# Designing a minibinder for a PH domain-containing protein

The target is a PH domain-containing protein from Thermoactinomycetaceae, possibly a single domain of it.

Target sequence: MPYSDFIRVKRMEGELLLSQKRNRLGCTLTTRELIFQKPHTSYQVMLSDTLGILPFQLNPTGSMQRWDETGITSPFTQNYYRISASRIFIINRNGRFEREATDLLIPLSDRFIHHLQQHTDLVSIPTS

Starting binder, 82 residues: NEEEEEEEEFELTISEIRIIRKKLKNLFKVDGDDPDDRRLLILIAIYVDFYLKNRDSGRPIFFSPKVIRLFKRLRRLIEESQ

Predicted complex (target, then binder):
């Protein structure tokens, strides 16, 4: 099932920086793109279309709003981020589709965050 | 060749954020001529709101350079209007 469920992203731009696959979730960063994969659906976001990435805490009682269509949900203890983009591409068996002004809710590892900080033009602001 | 990412660009106080939100609301009432600028200002208001909700997370917040440039522009406009 996992081996046949991911939809391949044929045209990635930039150089591969990090690719992580765990718990039926794929997260890939290149110098130009963010790519998130779940069974049957892949999401491709150009970094130039990315407006912000913000920490997000799932609420156990209400976390399944409209985000479950474009996001990946998993155990509450993971570090989730809301990724806001002016557009994204959704890739499934029917093709590649553009969607405007979309947020993705994705758990990102500390290693992925570190690569965002070190290798992209996104401006990192610490919190505390 | 700009050192724009260096210093003040990363520090927004709660007071500054609240002023930016108030200014954005006023700008949308006064100026609606350019839909692209208006859309970007709305996105910044949404991001400022998210920043305020997430400032205690201990995890980094990321903004695009475009959003940061708009924050600087708004901060400058606020200072000049004082």
């Amino acid at each position: 099932m996992p081996y046949s469920d991911f939809i391949r992203v044929k045209r990635m731009e930039g150089e591969l920086l990090l690719s992580q696959k765990r718990n039926r979730l794929g997260c890939t960063l290149t110098t130009r793109e963010l790519i998130f994969q779940k069974p049957h659906t892949s999401y491709q976001v150009m970094l130039s279309d990315t407006l912000g990435i913000l920490p997000f805490q799932l609420n156990p009682t209400g976390s399944m709003q409209r985000w479950d269509e474009t996001g990946i949900t998993s155990p509450f203890t993971q570090n989730y981020y809301r990724i806001s983009a002016s557009r994204i591409f959704i890739i499934n068996r029917n093709g590649r589709f553009e969607r405007e002004a979309t947020d993705l809710l994705i758990p990102l590892s500390d290693r992925f965050i570190h690569h965002l900080q070190q290798h992209t033009d996104l401006v990192s602001i610490p919190t505390s | 060749n700009e050192e724009e990412e260096e210093e003040e660009e990363f520090e927004l106080t709660i007071s500054e954020i609240r002023i930016i939100r108030k200014k954005l609301k006023n700008l949308f009432k006064v100026d609606g001529d350019d839909p692209d600028d208006r859309r970007l200002l709305i996105l910044i208001a949404i991001y400022v709101d998210f920043y305020l909700k997430n400032r205690d997370s201990g995890r980094p917040i990321f903004f695009s350079p475009k959003v940061i440039r708009l924050f600087k522009r708004l901060r400058r406009l606020i200072e000049e209007s004082q």

Every structure and binding outcome here is a computational prediction rather than a measurement.

## 1. Binder positions 51, 59 and 62

The Y51L, R59S, F62R candidate is predicted to bind less favorably than the starting design. Its placement is uncertain, so only the old contacts are known. Binder Y51 grazes target I125, and binder R59 lies against target P55 and N79 while hydrogen-bonding to Y80 and T127. On the binder's strand, F62 packs against target I53, I113, L116, Q117, L122 and S124. A charge probably suits that largely hydrophobic patch poorly, though all three substitutions may contribute.

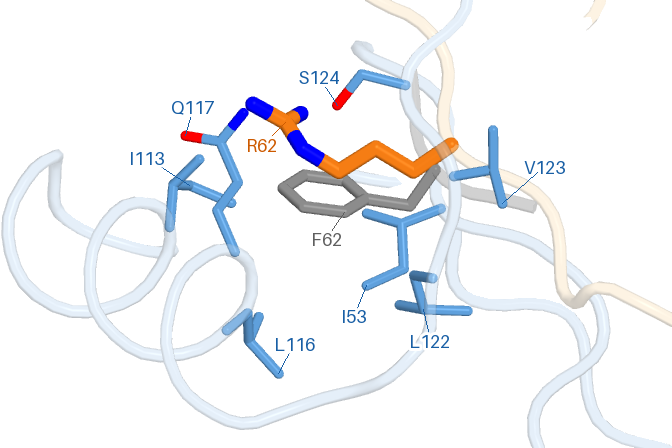
F62R near target I53, I113, L116 and L122, with the old side chain gray, the new one orange and target residues blue. These views use one predicted model apiece and draw its polar contacts as dashes; the text goes by what most predictions agree on, which may be fewer bonds.

## 2. Binder positions 50 and 51

Introduced together, F50Y and Y51R improve predicted affinity. Both sit in the binder's second helix. The ring at 50 moves from target L54 to P55, and R51 rests against target T127 where tyrosine only grazed I125. Aromatic rings pack well on proline and arginine has a long reach, so either could help. Both are carried forward.

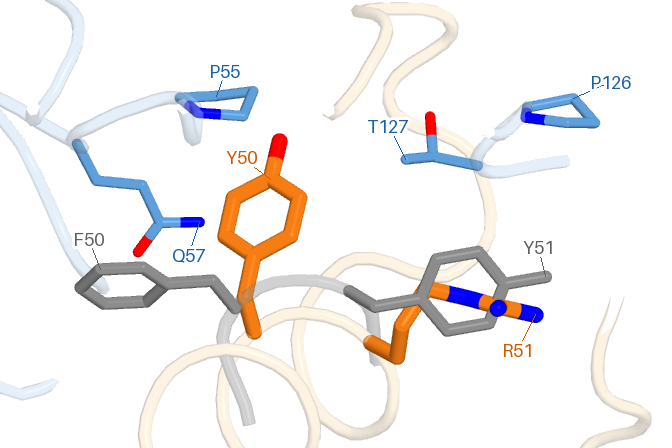
F50Y and Y51R near target P55 and T127, with the old binder overlaid on the new pose.

## 3. Binder positions 54, 60 and 63

N54T, P60F and F63S bring a large predicted regression from the best design so far, with no reliable pose. Previously, binder N54 hydrogen-bonds to target Q57, P60 touches target I113, and F63 covers target L54 and I125. Losing a rigid proline before the strand and a large hydrophobic side chain within it could both hurt.

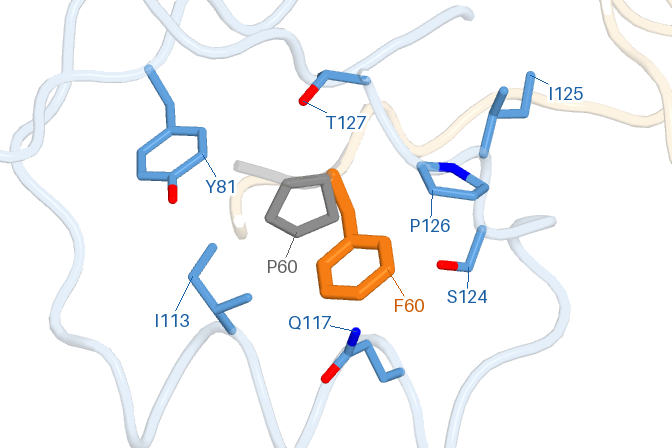
P60F near target Y81, I113 and Q117.

## 4. Binder positions 43, 63 and 66

With L43V, F63Y and K66A, computed binding weakens. Binder V43 still touches target L51, and position 66 has no lasting contact either way. Y63 keeps its backbone bond to target V123 but leaves target L54, while binder I68 loses target I125. The added hydroxyl may fit these hydrophobic surroundings poorly.

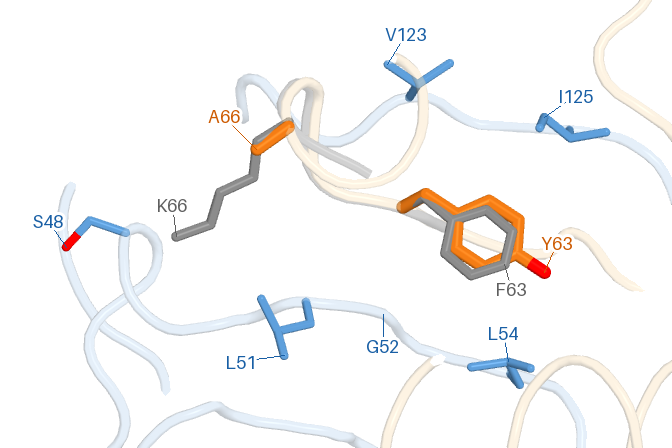
F63Y and K66A near target L54, V123 and I125.

## 5. Binder positions 39 and 59

Predicted affinity declines with R39L and R59E. In the second helix, L39 keeps arginine's contacts with target L51 and A101. In the loop, E59 trades target N79 and Y80 for packing and a hydrogen bond with Y81, but brings its negative charge near target D110. Repulsion is a plausible cost, as is the loosened packing of binder F63 and I68.

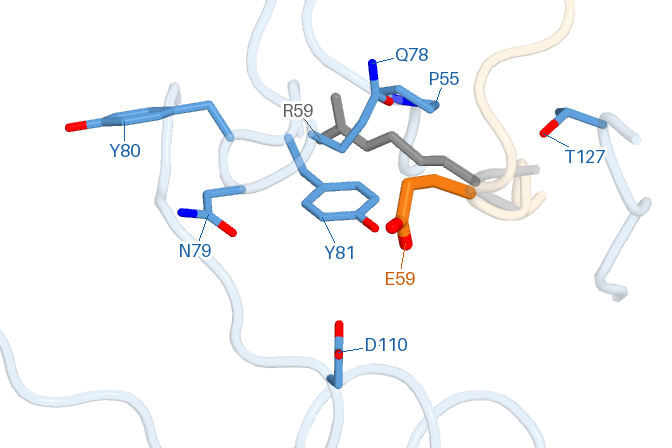
R59E near target P55, Y80, Y81 and D110.

## 6. Binder positions 39 and 68

The R39Y, I68V candidate is predicted to bind less favorably than the best design so far. Binder Y39 adds packing on target S84 and a hydrogen bond to target D103. In the third helix, the shorter V68 holds target V123 but no longer reaches I125, a loss that may outweigh the tyrosine's gains.

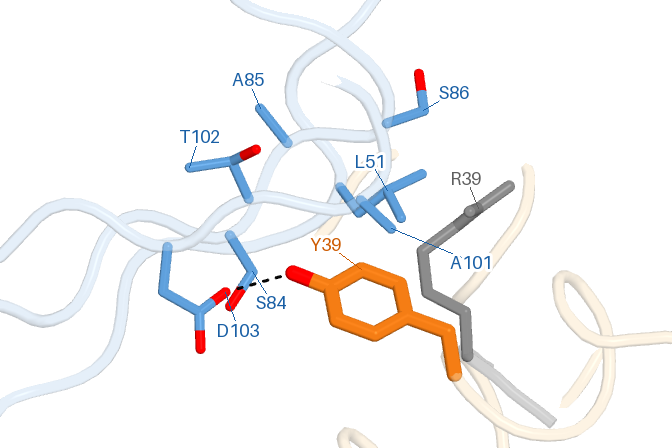
R39Y near target L51, S84, A101 and D103.

## 7. Binder positions 63 and 64

Introducing F63M and S64I compromises predicted affinity. The backbone bonds to target V123 and L51 survive, and binder L43 and P65 gain contacts, but M63 loses target I125. A flexible methionine may bridge target L54 and I125 less well than a ring does, although I64 could share the cost.

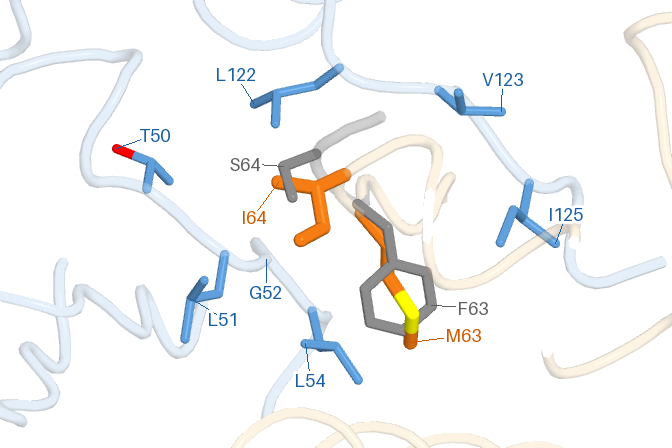
F63M and S64I near target L51, L54, V123 and I125.

## 8. Binder positions 50 and 67

Y50T with V67L is a modelled step back. Binder T50 loses target P55, presumably for lack of reach, and L67 only brushes target L51, where valine packed. Binder F10 gains target I125 as binder I68 loses it. Thinner hydrophobic cover at both substituted sites may explain the result.

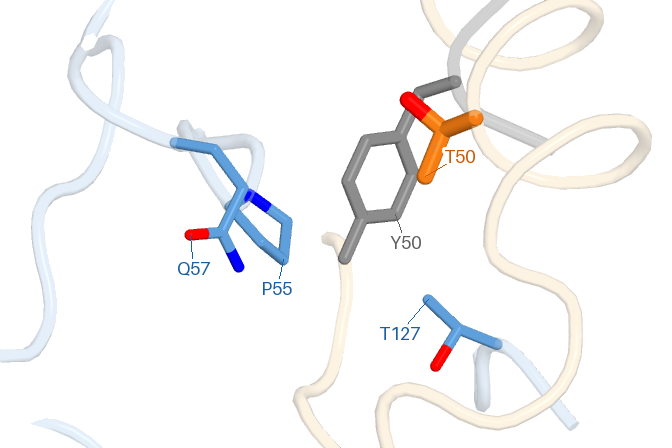
Y50T near target P55, Q57 and T127.

## 9. Binder positions 9, 39 and 62

With E9W, R39H and F62V, computed binding weakens sharply. Binder W9 gains target I125, and H39 hydrogen-bonds to target A85 and D103. However, V62 gives up side-chain packing on target I53, I113, L116 and Q117, while binder F63 and I68 also lose contacts. Uncovering the patch beneath position 62 is the likeliest cause.

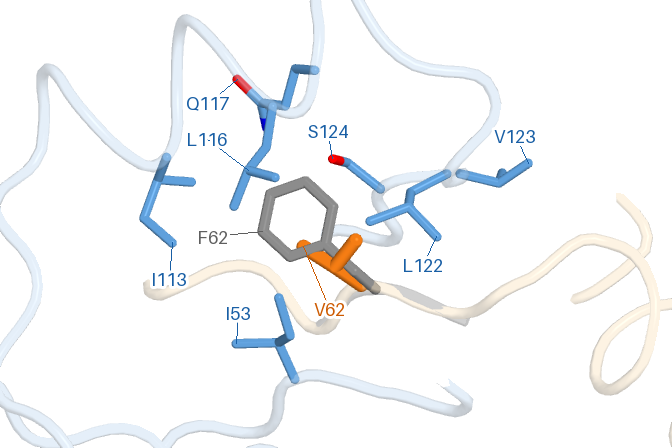
F62V near target I53, I113, L116 and Q117.

## 10. Binder positions 10, 51 and 56

Predicted affinity falls with F10W, R51L and D56L. The binder shifts on the target: W10 loses phenylalanine's light touch on target I125 and P126, its L51 loses target T127, and L56 still only grazes that residue. Binder F63 and I68 lose packing too, and the movement makes individual effects hard to separate.

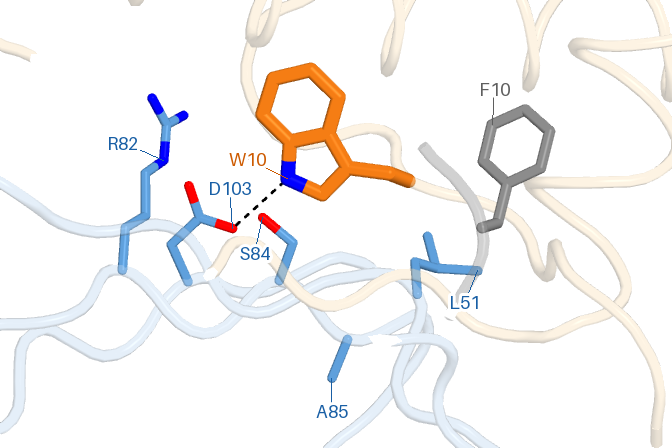
F10W with target L51, R82, S84 and D103, the old binder overlaid on the new pose.

## 11. Binder positions 62 and 63

The F62P, F63Q candidate is predicted to bind far less favorably, and its position on the target is uncertain. Both strand rings are gone. Proline also lacks a backbone NH, so it probably disrupts the pairing that binder F62 makes with target I53.

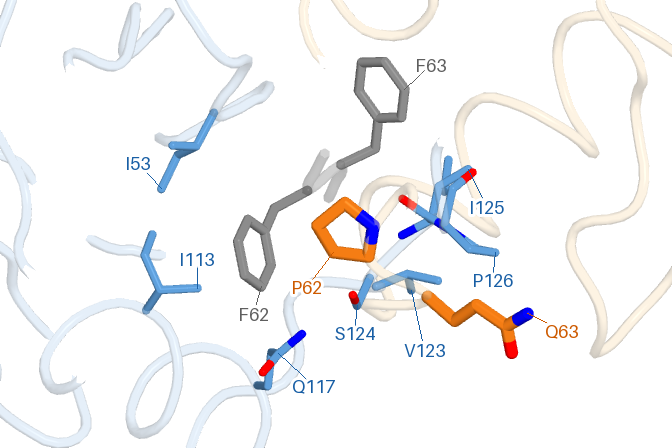
F62P and F63Q near target I53, I113, V123 and I125, with the variant overlaid on the earlier pose.

## 12. Binder positions 39 and 61

Introduced together, R39Y and I61V improve predicted affinity. Binder Y39 adds target S86, and its neighbors R38 and I42 engage target A101. V61, well suited to a strand, keeps target L54, P55 and the backbone bond to I125. It loses target T127, and binder Y50, S57 and S64 also shed contacts.

Candidate 6 also carried R39Y, so the accompanying substitution matters: trimming position 61 appears better tolerated than trimming 68. Both substitutions are carried forward.

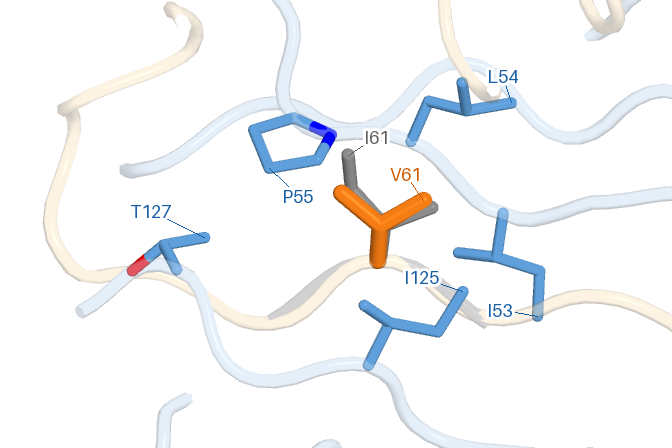
I61V near target L54, P55, I125 and T127.

## 13. Binder positions 8 and 11

E8A and E11V give a predicted regression from the best design so far. Neither loop position holds the target before or after. Elsewhere, binder Y39 trades target S86 for a bond to D103, and binder R38 loses its bond to target A101. The contacts offer no clear explanation.

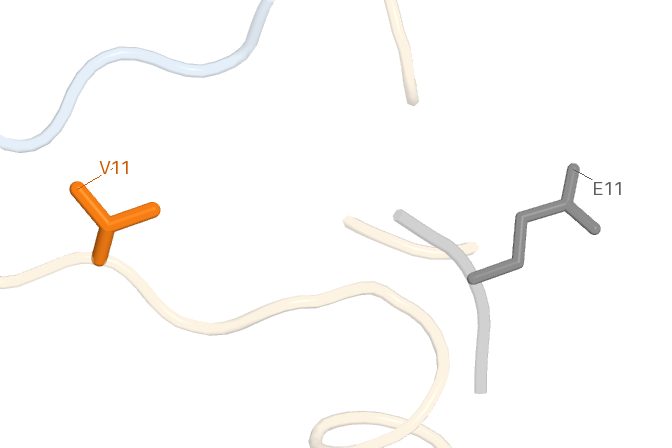
E11V, with the old binder overlaid on the new pose and no target residue close enough to draw.

## 14. Binder positions 62 and 67

With F62L and V67M, computed binding weakens. Binder M67 touches target L51 as valine did, but L62 falls short of target I113 and Q117. Although hydrophobic, leucine appears too small to cover the whole patch. Binder R38 and I42 also lose target A101.

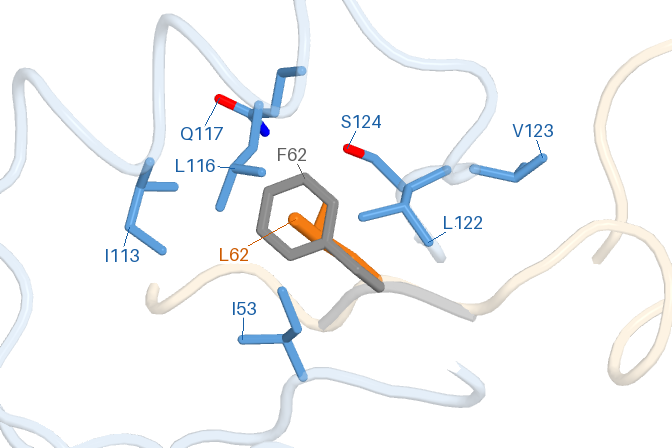
F62L near target I53, I113, L116 and Q117.

## 15. Binder positions 21, 46 and 58

Predicted affinity rises with R21K, I46N and G58K. Position 21, in the first helix, stays off the interface. Binder N46 gives up packing on target L51 and L54 and only brushes L54, R82 and D103, while K58 loses glycine's backbone bond to target T127.

These local changes do not explain the gain. It may come from binder Y39, which now packs on target S84 and A85 and bonds to the A85 backbone. All three substitutions are carried forward.

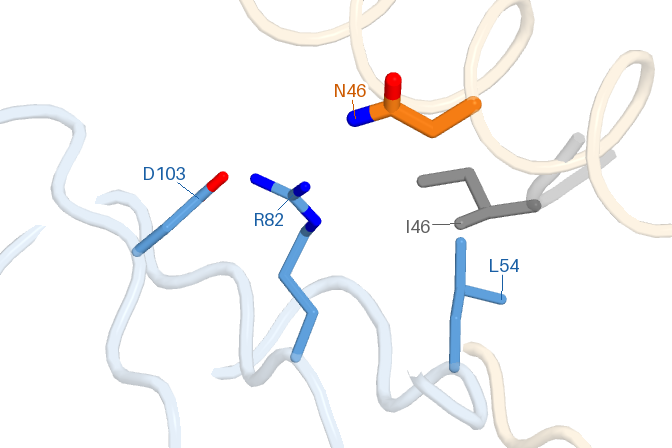
I46N near target L54, R82 and D103, with the old binder overlaid on the new pose.

## 16. Binder positions 11, 62 and 71

The E11V, F62L, F71Q candidate is predicted to bind far less favorably than the best design so far. Binder V11 loses target P126, and L62 again misses target I113. Position 71 makes no lasting target contact, but replacing its ring with glutamine might destabilize the binder's own fold, adding to the cost.

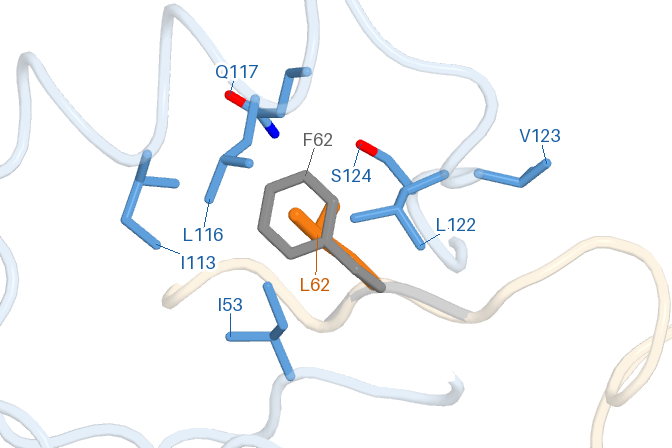
F62L beside target I113, L116, Q117 and L122.

## 17. Binder positions 24 and 65

Introducing L24A and P65K compromises predicted affinity. Position 24 stays off the interface, and binder K65 merely grazes target D121 and V123. Binder N46 gains target R82 while L43 loses target G52. These small shifts explain little; the substitutions may instead disturb the binder's first and third helices.

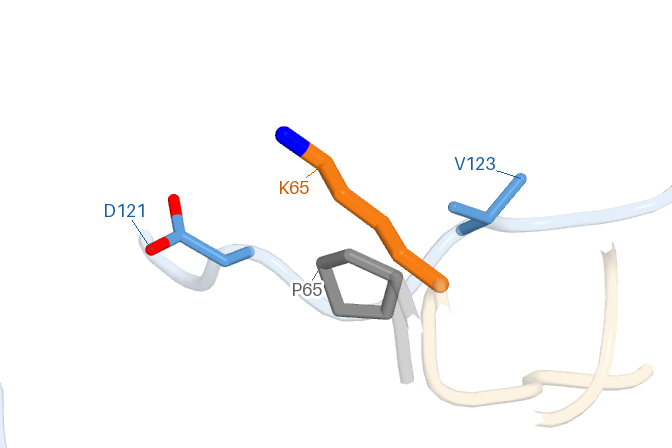
P65K near target D121 and V123.

## 18. Binder positions 17, 31 and 67

I17Y, D31N and V67M bring a large predicted regression. Positions 17 and 31, in the first helix, hold no target residue, and M67 keeps target L51. Binder Y39 loses packing on target D103, and binder L43 swaps target G52 for S84. Such modest changes leave the size of the drop unexplained.

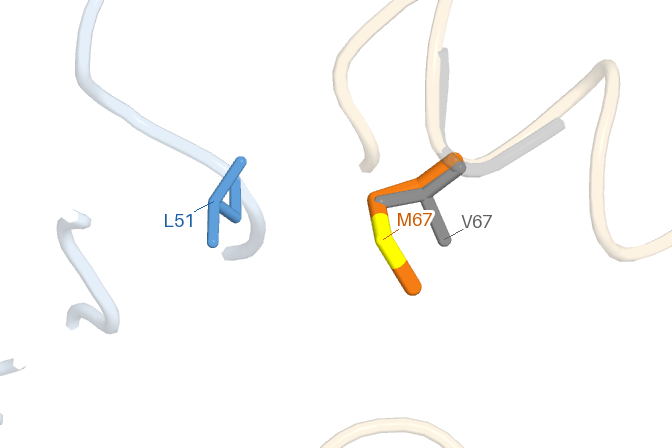
V67M near target L51.

## The resulting design

Candidate 15 is the best overall, combining R21K, R39Y, I46N, F50Y, Y51R, G58K and I61V. It is predicted to bind far better than the starting design, with a confidently modelled interface.

Final sequence: NEEEEEEEEFELTISEIRIIKKKLKNLFKVDGDDPDDRYLLILIANYVDYRLKNRDSKRPVFFSPKVIRLFKRLRRLIEESQ

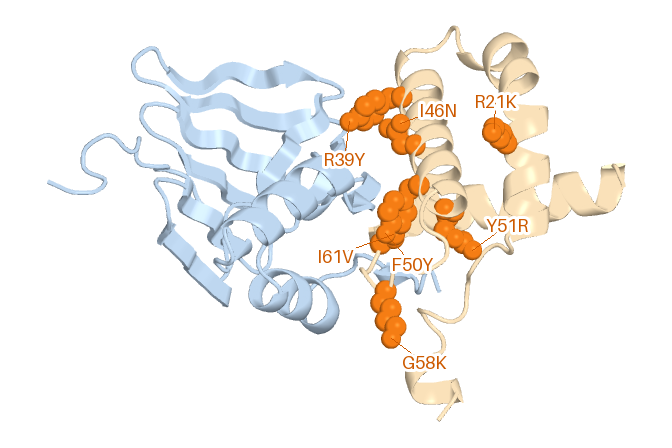
The final complex, with the target pale blue, the binder pale orange and side chains changed from the start shown as orange spheres.

## What this target wants from a binder

The predictions favor a binder whose positions 61 to 64 form backbone hydrogen bonds with target I125, I53, V123 and L51. Along this stretch, valine suffices at 61. Phenylalanine is favored at 62, covering target I53, I113, L116 and L122, and at 63, bridging target L54 and I125. Every candidate replacing either ring fares worse in the models, though always with other substitutions present.

Around the strand, the predictions favor tyrosine at binder position 39, which can pack and hydrogen-bond near target A85 and D103, and an aromatic ring at 50 against target P55. Binder L43 and V67 cover target L51, I68 reaches target V123 and I125, and R59 bonds to the backbone of target Y80.

They argue against smaller, polar or proline side chains at binder positions 62 and 63, an acid at 59 near target D110, and shortening I68. Even substitutions away from the interface accompany predicted losses, so those positions should not be assumed free to change.